The site on this DUF1080 domain-containing protein posed a mixed chemical problem. Its loops presented aromatic rings and prolines among charged groups, around polar side chains rising from strands. A binder had to cover the nonpolar surfaces while supplying partners for any polar groups it shielded from water.

Target sequence: MRLQLALSALLLLVSAAPSPAADGDAPQPDRDGWYQLFNGKDLTGWKLSRENQDSIRVENGAIVTNGPPCHAFYDGPVENHDFKNFQWKCEIMTKPKSNSGMYFHTKYQAEGWPQQGIEIQVNNTHGDPIKTGSLYRLKNIMNDAPAKDNEWFTQEVIVEGNKVTVKVNDKVVNQYTQPEDLKREPGWEKAIIGSGTFALQAHDPVSEVHYRKVMVKPLP

Starting minibinder sequence: DEPFELDPDLSEEEQQEQLKQKMMEAVQAALEAKAASDEEDPDAAFRRAIQKFGFKNLAPLGVDQKGFQFIAIGYMKTGNRAKLEASLDRLIRQ

This is the structural model for those sequences.
Amino acid sequence: MRLQLALSALLLLVSAAPSPAADGDAPQPDRDGWYQLFNGKDLTGWKLSRENQDSIRVENGAIVTNGPPCHAFYDGPVENHDFKNFQWKCEIMTKPKSNSGMYFHTKYQAEGWPQQGIEIQVNNTHGDPIKTGSLYRLKNIMNDAPAKDNEWFTQEVIVEGNKVTVKVNDKVVNQYTQPEDLKREPGWEKAIIGSGTFALQAHDPVSEVHYRKVMVKPLP
Amino acid sequence: DEPFELDPDLSEEEQQEQLKQKMMEAVQAALEAKAASDEEDPDAAFRRAIQKFGFKNLAPLGVDQKGFQFIAIGYMKTGNRAKLEASLDRLIRQ
Repeated sequence: MRLQLALSALLLLVSAAPSPAADGDAPQPDRDGWYQLFNGKDLTGWKLSRENQDSIRVENGAIVTNGPPCHAFYDGPVENHDFKNFQWKCEIMTKPKSNSGMYFHTKYQAEGWPQQGIEIQVNNTHGDPIKTGSLYRLKNIMNDAPAKDNEWFTQEVIVEGNKVTVKVNDKVVNQYTQPEDLKREPGWEKAIIGSGTFALQAHDPVSEVHYRKVMVKPLP
Repeated sequence: DEPFELDPDLSEEEQQEQLKQKMMEAVQAALEAKAASDEEDPDAAFRRAIQKFGFKNLAPLGVDQKGFQFIAIGYMKTGNRAKLEASLDRLIRQ
């Protein structure tokens, strides 16, 4: 009788352990608070803009951006795709002469460059002088990119209140504090710090960029 | 249509002016596309026309097409031709 109770207690401990099957469809953070936003297989949790949808696809465990303009907006369940403060990072590989971007605080837009949120540039050797790690047209890194084509690097975007920090390969390459009186170009009034989702950009037909390990750690 | 090509017989400064004039023509064509459109979003036709010009003509030249769209939308909203021209000059030369 007591031995069977001990076995029952062991079975209850096994059945009480966290089970992947209980939330197999919902993403779970790792022990450090990181969520995977990309499943490595397809664009589940990502909504493409309505234009040029062939420009964004999944190949060999990576989101690939190659073709005329299109954006993939995070539309999954993590934070109900509405993020304010966070750490967001990707492993990125750029082919030569390639341009792309990581948007945050954005909102689904069916065509054109997103007019809400801020783009963190991905560009190592494209002809555009605004390079990887730039807050596009807010605080640019000009001419010399902090990463190289044809090899995987990390870009991490840290947003805390009115401050944005960008790291490339774990080194800070850009820091920005949004002024209280910031005015943006006409038509771009929402291209500022706020809240919203993420997006990844396909820029043009000669650009090819690969993204993997697309992950976020929400912050208070 | 075929992508715009710079005239190789022009000086660098003349090529920059050639490019600027093509970009200004594209902005005007985008305004005409907007005026002809009955879409619920009144700016959608403008954005598409600017974007198409950008990836066909500016990306092959290494010109900042996202910057061009910033400038073009600003002009659509304000009508400020002097600012359009000055901004395009800076964009082309950056």

Every structure and every judgement about binding here came from computational prediction, without experimental measurement. Each variant was built from, and compared with, the incumbent, the best design up to that point.

## Variant 1: positions 51, 65 and 77

With Gln51Asn + Gln65Tyr + Lys77Asp, the modelled interface deteriorated sharply. In helix 2, Gln51 had hydrogen-bonded to target Glu51. In helix 3, Gln65 had bonded to target His203, and Lys77 had lain against target Pro186 and Gly187. The variant could not be placed reliably, so no single substitution could be blamed.

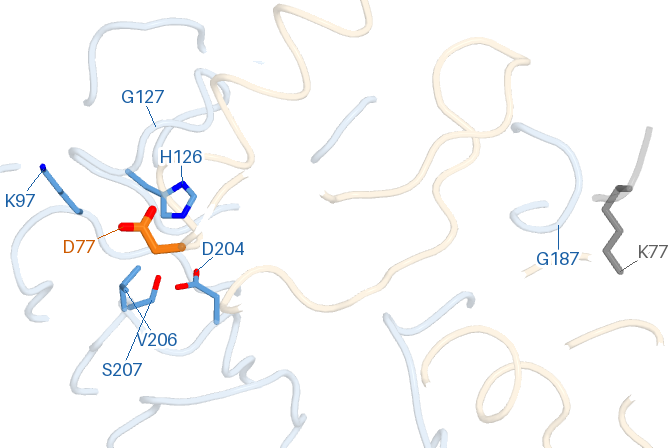
Lys77Asp laid onto the earlier pose, with the old side chain gray, the new one orange and target residues, including Gly187, blue. The close-ups each come from a single predicted structure, whose polar contacts are dashed; the discussion ignores those that don't recur across predictions.

## Variant 2: position 74

Gly74Leu gave a much poorer predicted binder. This helix 3 glycine had only grazed target Pro186, and leucine left no dependable docking arrangement. The position probably lacked room for a bulky side chain.

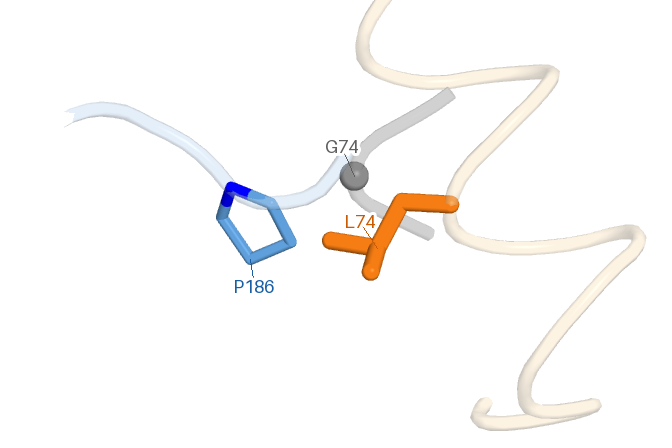
Gly74Leu with target Pro186.

## Variant 3: position 69

Gln69Met improved the modelled interface and became the incumbent. The helix 3 glutamine had hydrogen-bonded to target Trp113. Methionine gave up that bond but touched both target Trp113 and Trp188, suggesting that a flexible nonpolar chain suited these rings better than an amide.

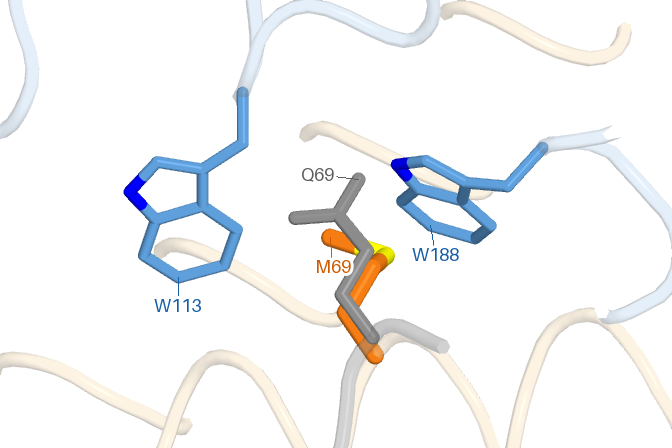
Gln69Met with target Trp113 and Trp188.

## Variant 4: positions 51, 62 and 65

Gln51Arg + Gly62Ala + Gln65Asp was a far poorer predicted binder. Arg51 gained a salt bridge to target Glu51, and Ala62, in a binder loop, rested against target Gly127. Asp65 bonded to target His203 but brought negative charge near target Asp128. Repulsion may have contributed, though it was not tested alone.

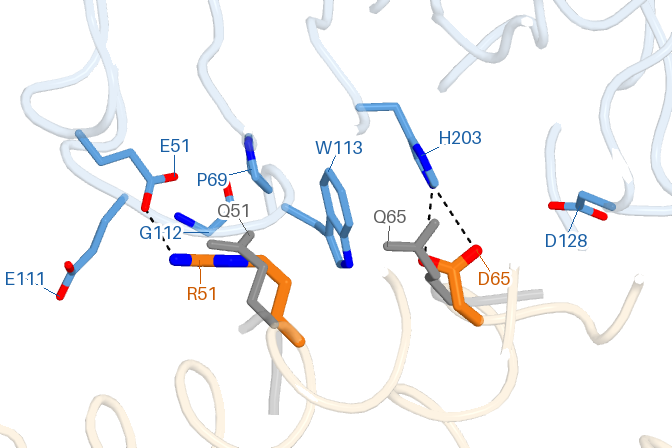
Gln51Arg + Gln65Asp with target Glu51, Asp128 and His203.

## Variant 5: position 94

The modelled interface deteriorated greatly with Gln94Glu. The binder's terminal glutamine had leaned on target Pro129, whereas glutamate found no lasting partner. With shape nearly unchanged, the added charge was the likely cause, perhaps because it preferred to stay hydrated.

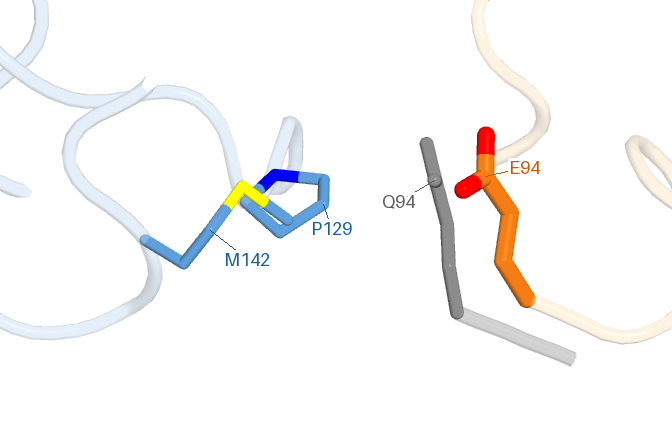
Gln94Glu with target Pro129 and Met142.

## Variant 6: positions 51, 70 and 73

Gln51His + Phe70Trp + Ile73Arg made a substantially poorer predicted binder. His51 lost glutamine's contacts with target Pro69 and Trp113. In helix 3, Trp70 kept phenylalanine's neighbors, while Arg73 stayed against target Trp188 and added hydrogen bonds to target Gln115 and the Gly187 backbone. Binder Gly67, however, lost its backbone bond to target Tyr136, so the local gains came with losses elsewhere.

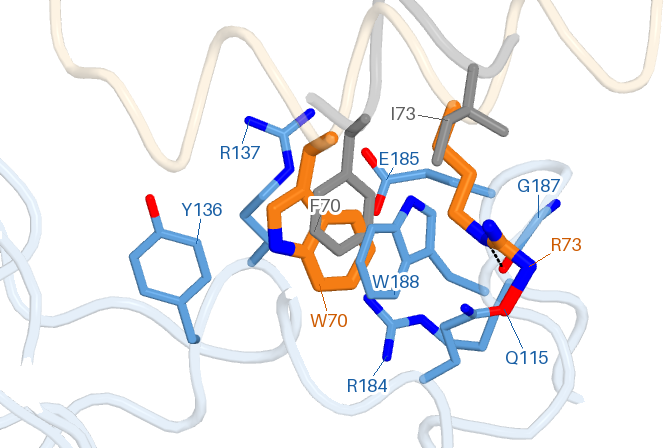
Phe70Trp + Ile73Arg with target Gln115, Tyr136, Gly187 and Trp188.

## Variant 7: position 55

Phe55Gln was a better predicted binder and joined Met69 in the incumbent. In helix 2, phenylalanine had covered target Pro68, Pro69, Asp204 and Pro205. Glutamine kept only Pro69 and Asp204 but hydrogen-bonded to the target's His203 backbone, while binder Gln51 regained its bond to target Glu51. Satisfying polar groups here apparently outweighed covering prolines.

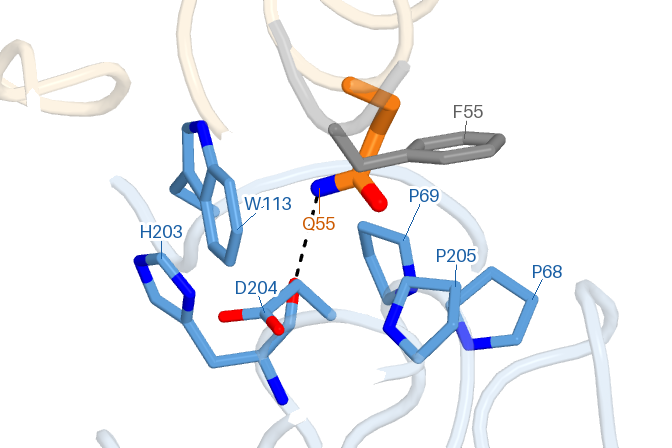
Phe55Gln with target Pro68, Pro69, His203, Asp204 and Pro205.

## Variant 8: positions 51, 65 and 69

Under Gln51Met + Gln65Thr + Met69Trp, the modelled interface deteriorated. Met51 could not keep the hydrogen bond to target Glu51, and Thr65 merely brushed target Trp113. Trp69 spread beyond that ring to target Gly112 and Gln115, but binder Gln55 lost its bond to the target backbone. Broader packing seemingly failed to repay the lost polar interactions.

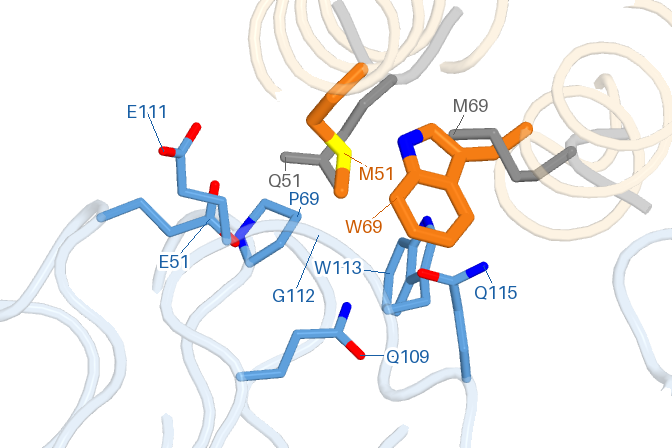
Gln51Met + Met69Trp with target Glu51, Gly112, Trp113 and Gln115.

## Variant 9: position 48

Arg48Glu yielded a poorer predicted binder. Reversing this helix 2 charge removed a salt bridge to target Glu111 and left the position disengaged. Binder Arg47 took over the pairing, which may have cushioned the loss.

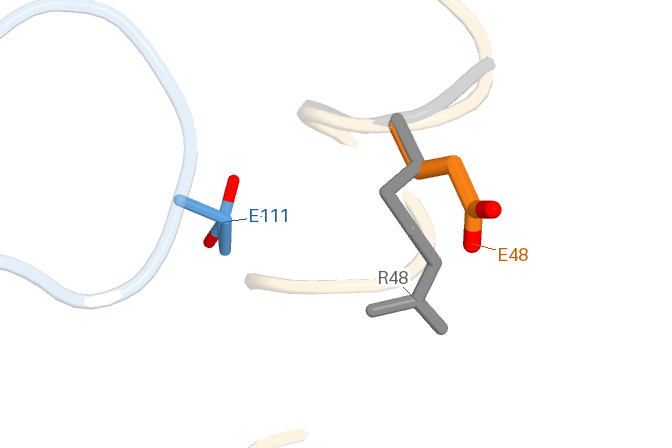
Arg48Glu with target Glu111.

## Variant 10: positions 65, 69 and 77

Gln65Asp + Met69Pro + Lys77Met caused the modelled interface to deteriorate severely. No trustworthy complex emerged, so the new contacts were unknown. Proline, which cannot donate a backbone hydrogen bond, may have distorted helix 3 where Met69 had met target Trp113, but the other substitutions could also have contributed.

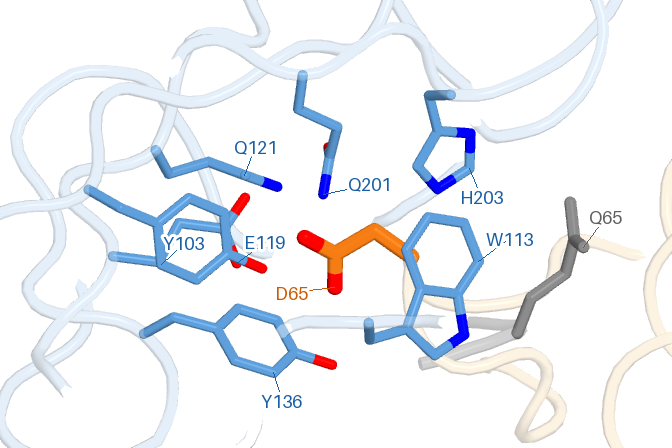
Gln65Asp laid onto the earlier pose, with target Trp113, Glu119 and His203.

## Variant 11: position 65

Gln65Lys was a much poorer predicted binder. Where glutamine had made only light contact, lysine lay against target Trp113 and His203 and bonded to the latter's backbone. Binder Gln55 lost its own bond to that backbone, and binder Arg48 its salt bridge. Lysine may have competed for a partner already in use.

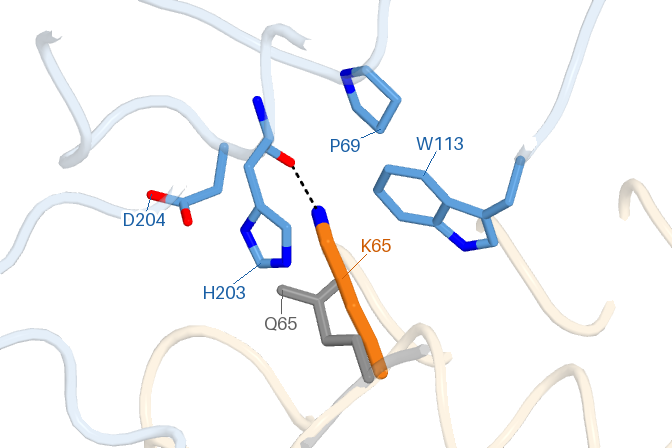
Gln65Lys with target Trp113, His203 and Asp204.

## Variant 12: position 66

With Lys66Ile, the modelled interface deteriorated drastically. This helix 3 lysine had run past target Trp113, Tyr136 and His203 to form a salt bridge with Glu119 and hydrogen bonds with Gln121 and Gln201 on the target's strands. Isoleucine offered neither the reach nor the charge, which plausibly explained why no credible pose remained.

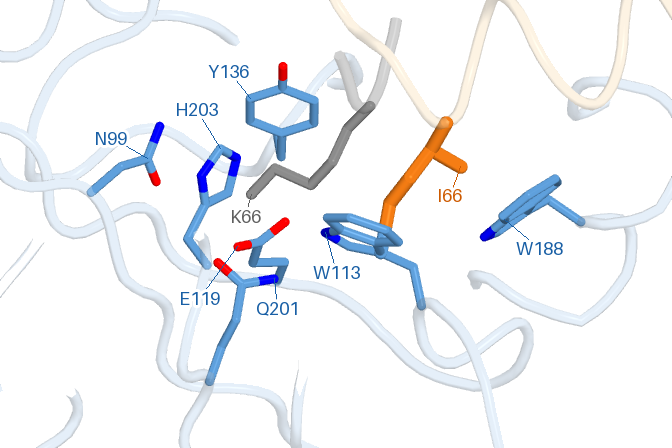
Lys66Ile with target Trp113, Glu119, Tyr136 and Gln201.

## Variant 13: positions 31, 59 and 82

The modelled interface improved with Leu31Met + Ala59Met + Ala82Glu, and all three entered the incumbent. In helix 2, Met59 reached target Asp204 and Val206, where alanine had held no stable contact, and binder Lys66 recovered a hydrogen bond to target Asn99. Positions 31 and 82, in helices 1 and 4, stayed off the interface. Added packing was a plausible explanation, but no variant isolated it.

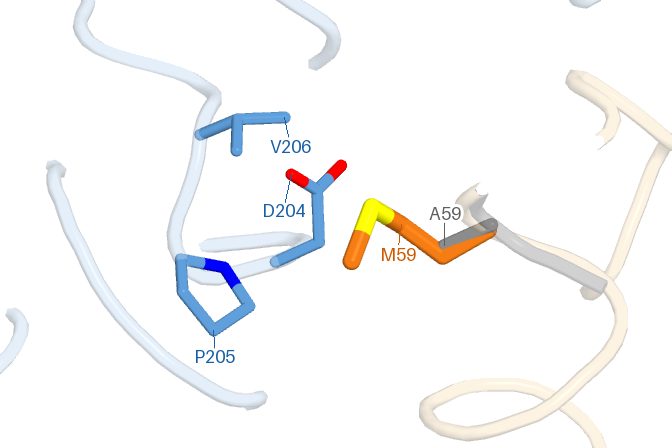
Ala59Met with target Asp204, Pro205 and Val206.

## Variant 14: position 65

Gln65Met produced a far poorer predicted binder. Methionine kept glutamine's contact with target Trp113 but lost His203. That small difference did not readily explain so large a decline, although lysine's result also suggested a preference for the neutral amide.

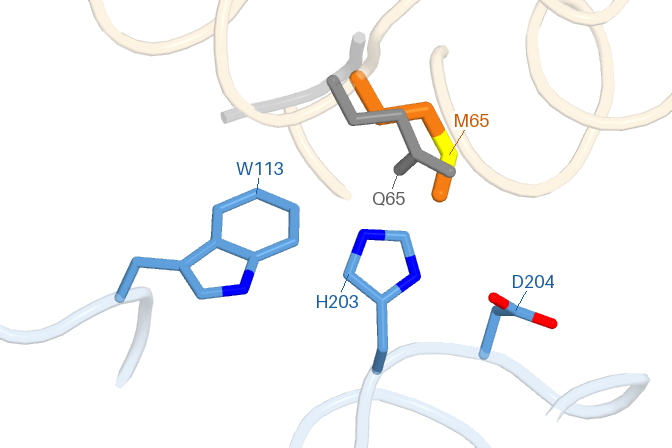
Gln65Met with target Trp113, His203 and Asp204.

## Variant 15: position 3

Pro3Ala left the modelled interface essentially unchanged and was not kept. Neither residue engaged the target from the binder's N-terminal loop, consistent with a tolerant position.

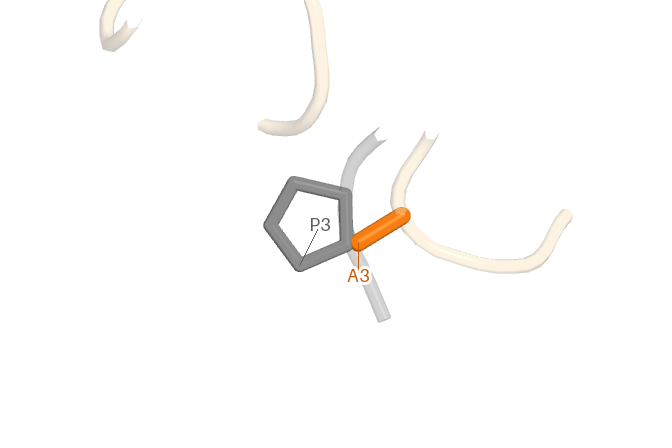
Pro3Ala, with no target residue close enough to draw.

## Variant 16: position 77

Lys77Trp made the modelled interface deteriorate markedly. Tryptophan kept target Gly187 but exchanged Pro186 for Glu189. New salt bridges appeared elsewhere, yet binder Met59 lost target Val206, and binder Gly67 lost its bond to target Tyr136. The large ring may have disturbed the seating of helix 3.

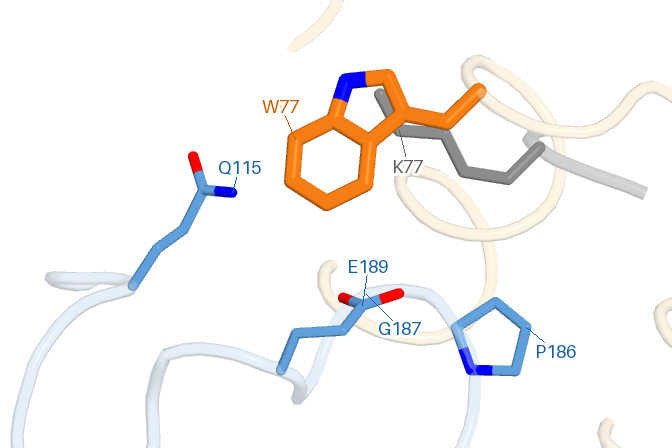
Lys77Trp with target Pro186, Gly187 and Glu189.

## Variant 17: position 51

Gln51Trp was a poorer predicted binder. Tryptophan preserved contact with target Pro69 and Trp113 but not the hydrogen bond to target Glu51, and binder Gln55 lost its bond to the target backbone. The slimmer amide apparently fitted this polar network better.

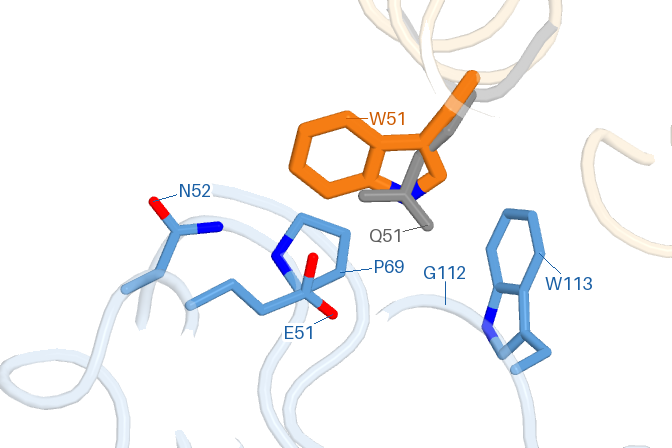
Gln51Trp with target Glu51, Pro69 and Trp113.

## Variant 18: positions 55, 77 and 94

After Gln55Asn + Lys77His + Gln94Val, the modelled interface deteriorated steeply. The shorter Asn55 lost glutamine's contacts, His77 only skimmed target Pro186, and Val94 met target Gly127 instead of Pro129 and Met142. The whole binder shifted, breaking its links to target Glu51 and Glu111, so individual effects could not be separated.

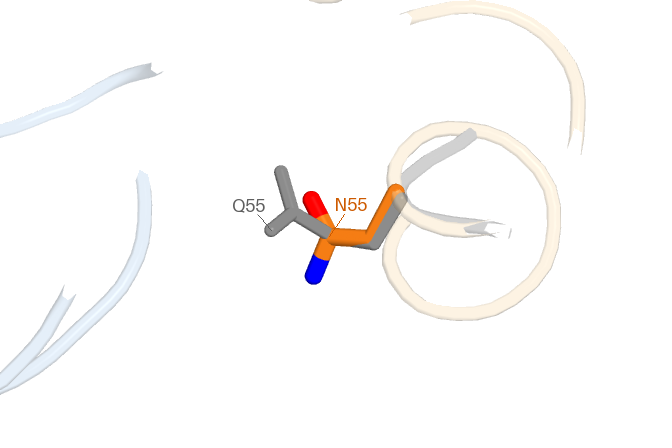
Gln55Asn, with the old binder laid onto the new pose and no target residue close enough to draw.

## What the predictions favored

The best design was variant 13, carrying Leu31Met + Phe55Gln + Ala59Met + Gln69Met + Ala82Glu. It was a far better predicted binder than the start, with a confidently modelled interface.

Final sequence: DEPFELDPDLSEEEQQEQLKQKMMEAVQAAMEAKAASDEEDPDAAFRRAIQKFGQKNLMPLGVDQKGFMFIAIGYMKTGNREKLEASLDRLIRQ

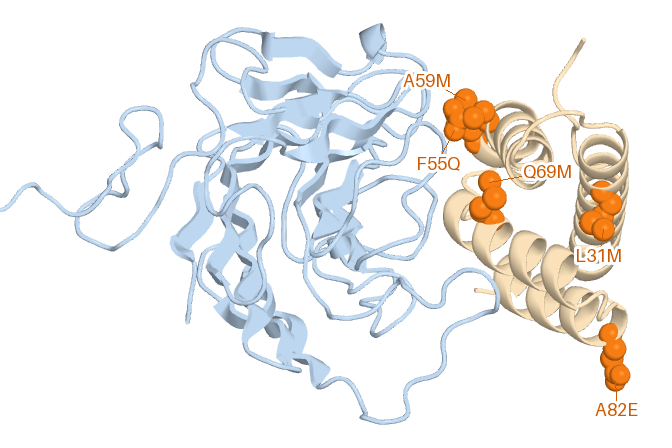
The final complex, with the target pale blue, the binder pale orange and side chains differing from the start as orange spheres.

The predictions favored a long, positive side chain at binder position 66, reaching target Glu119 and the surrounding amides. Around it they favored nonpolar cover for the target's aromatic rings, from Met69 together with the retained Phe70 and Ile73, neither of which was varied alone. Binder Asp64 and the Gly67 backbone supplied hydrogen bonds to target Tyr136.

Along helix 2, the preferred residues were arginine at 48 for target Glu111, glutamine at 51 for target Glu51, and glutamine at 55 for the target's His203 backbone. Methionine at 59 probably added useful packing. Glutamine at 65 and 94, glycine at 74 and lysine at 77 were best left in place.

The models argued against bulk at 51, 74 and 77, negative charge at 48 and 94, and gaining a local contact at the expense of established hydrogen bonds nearby.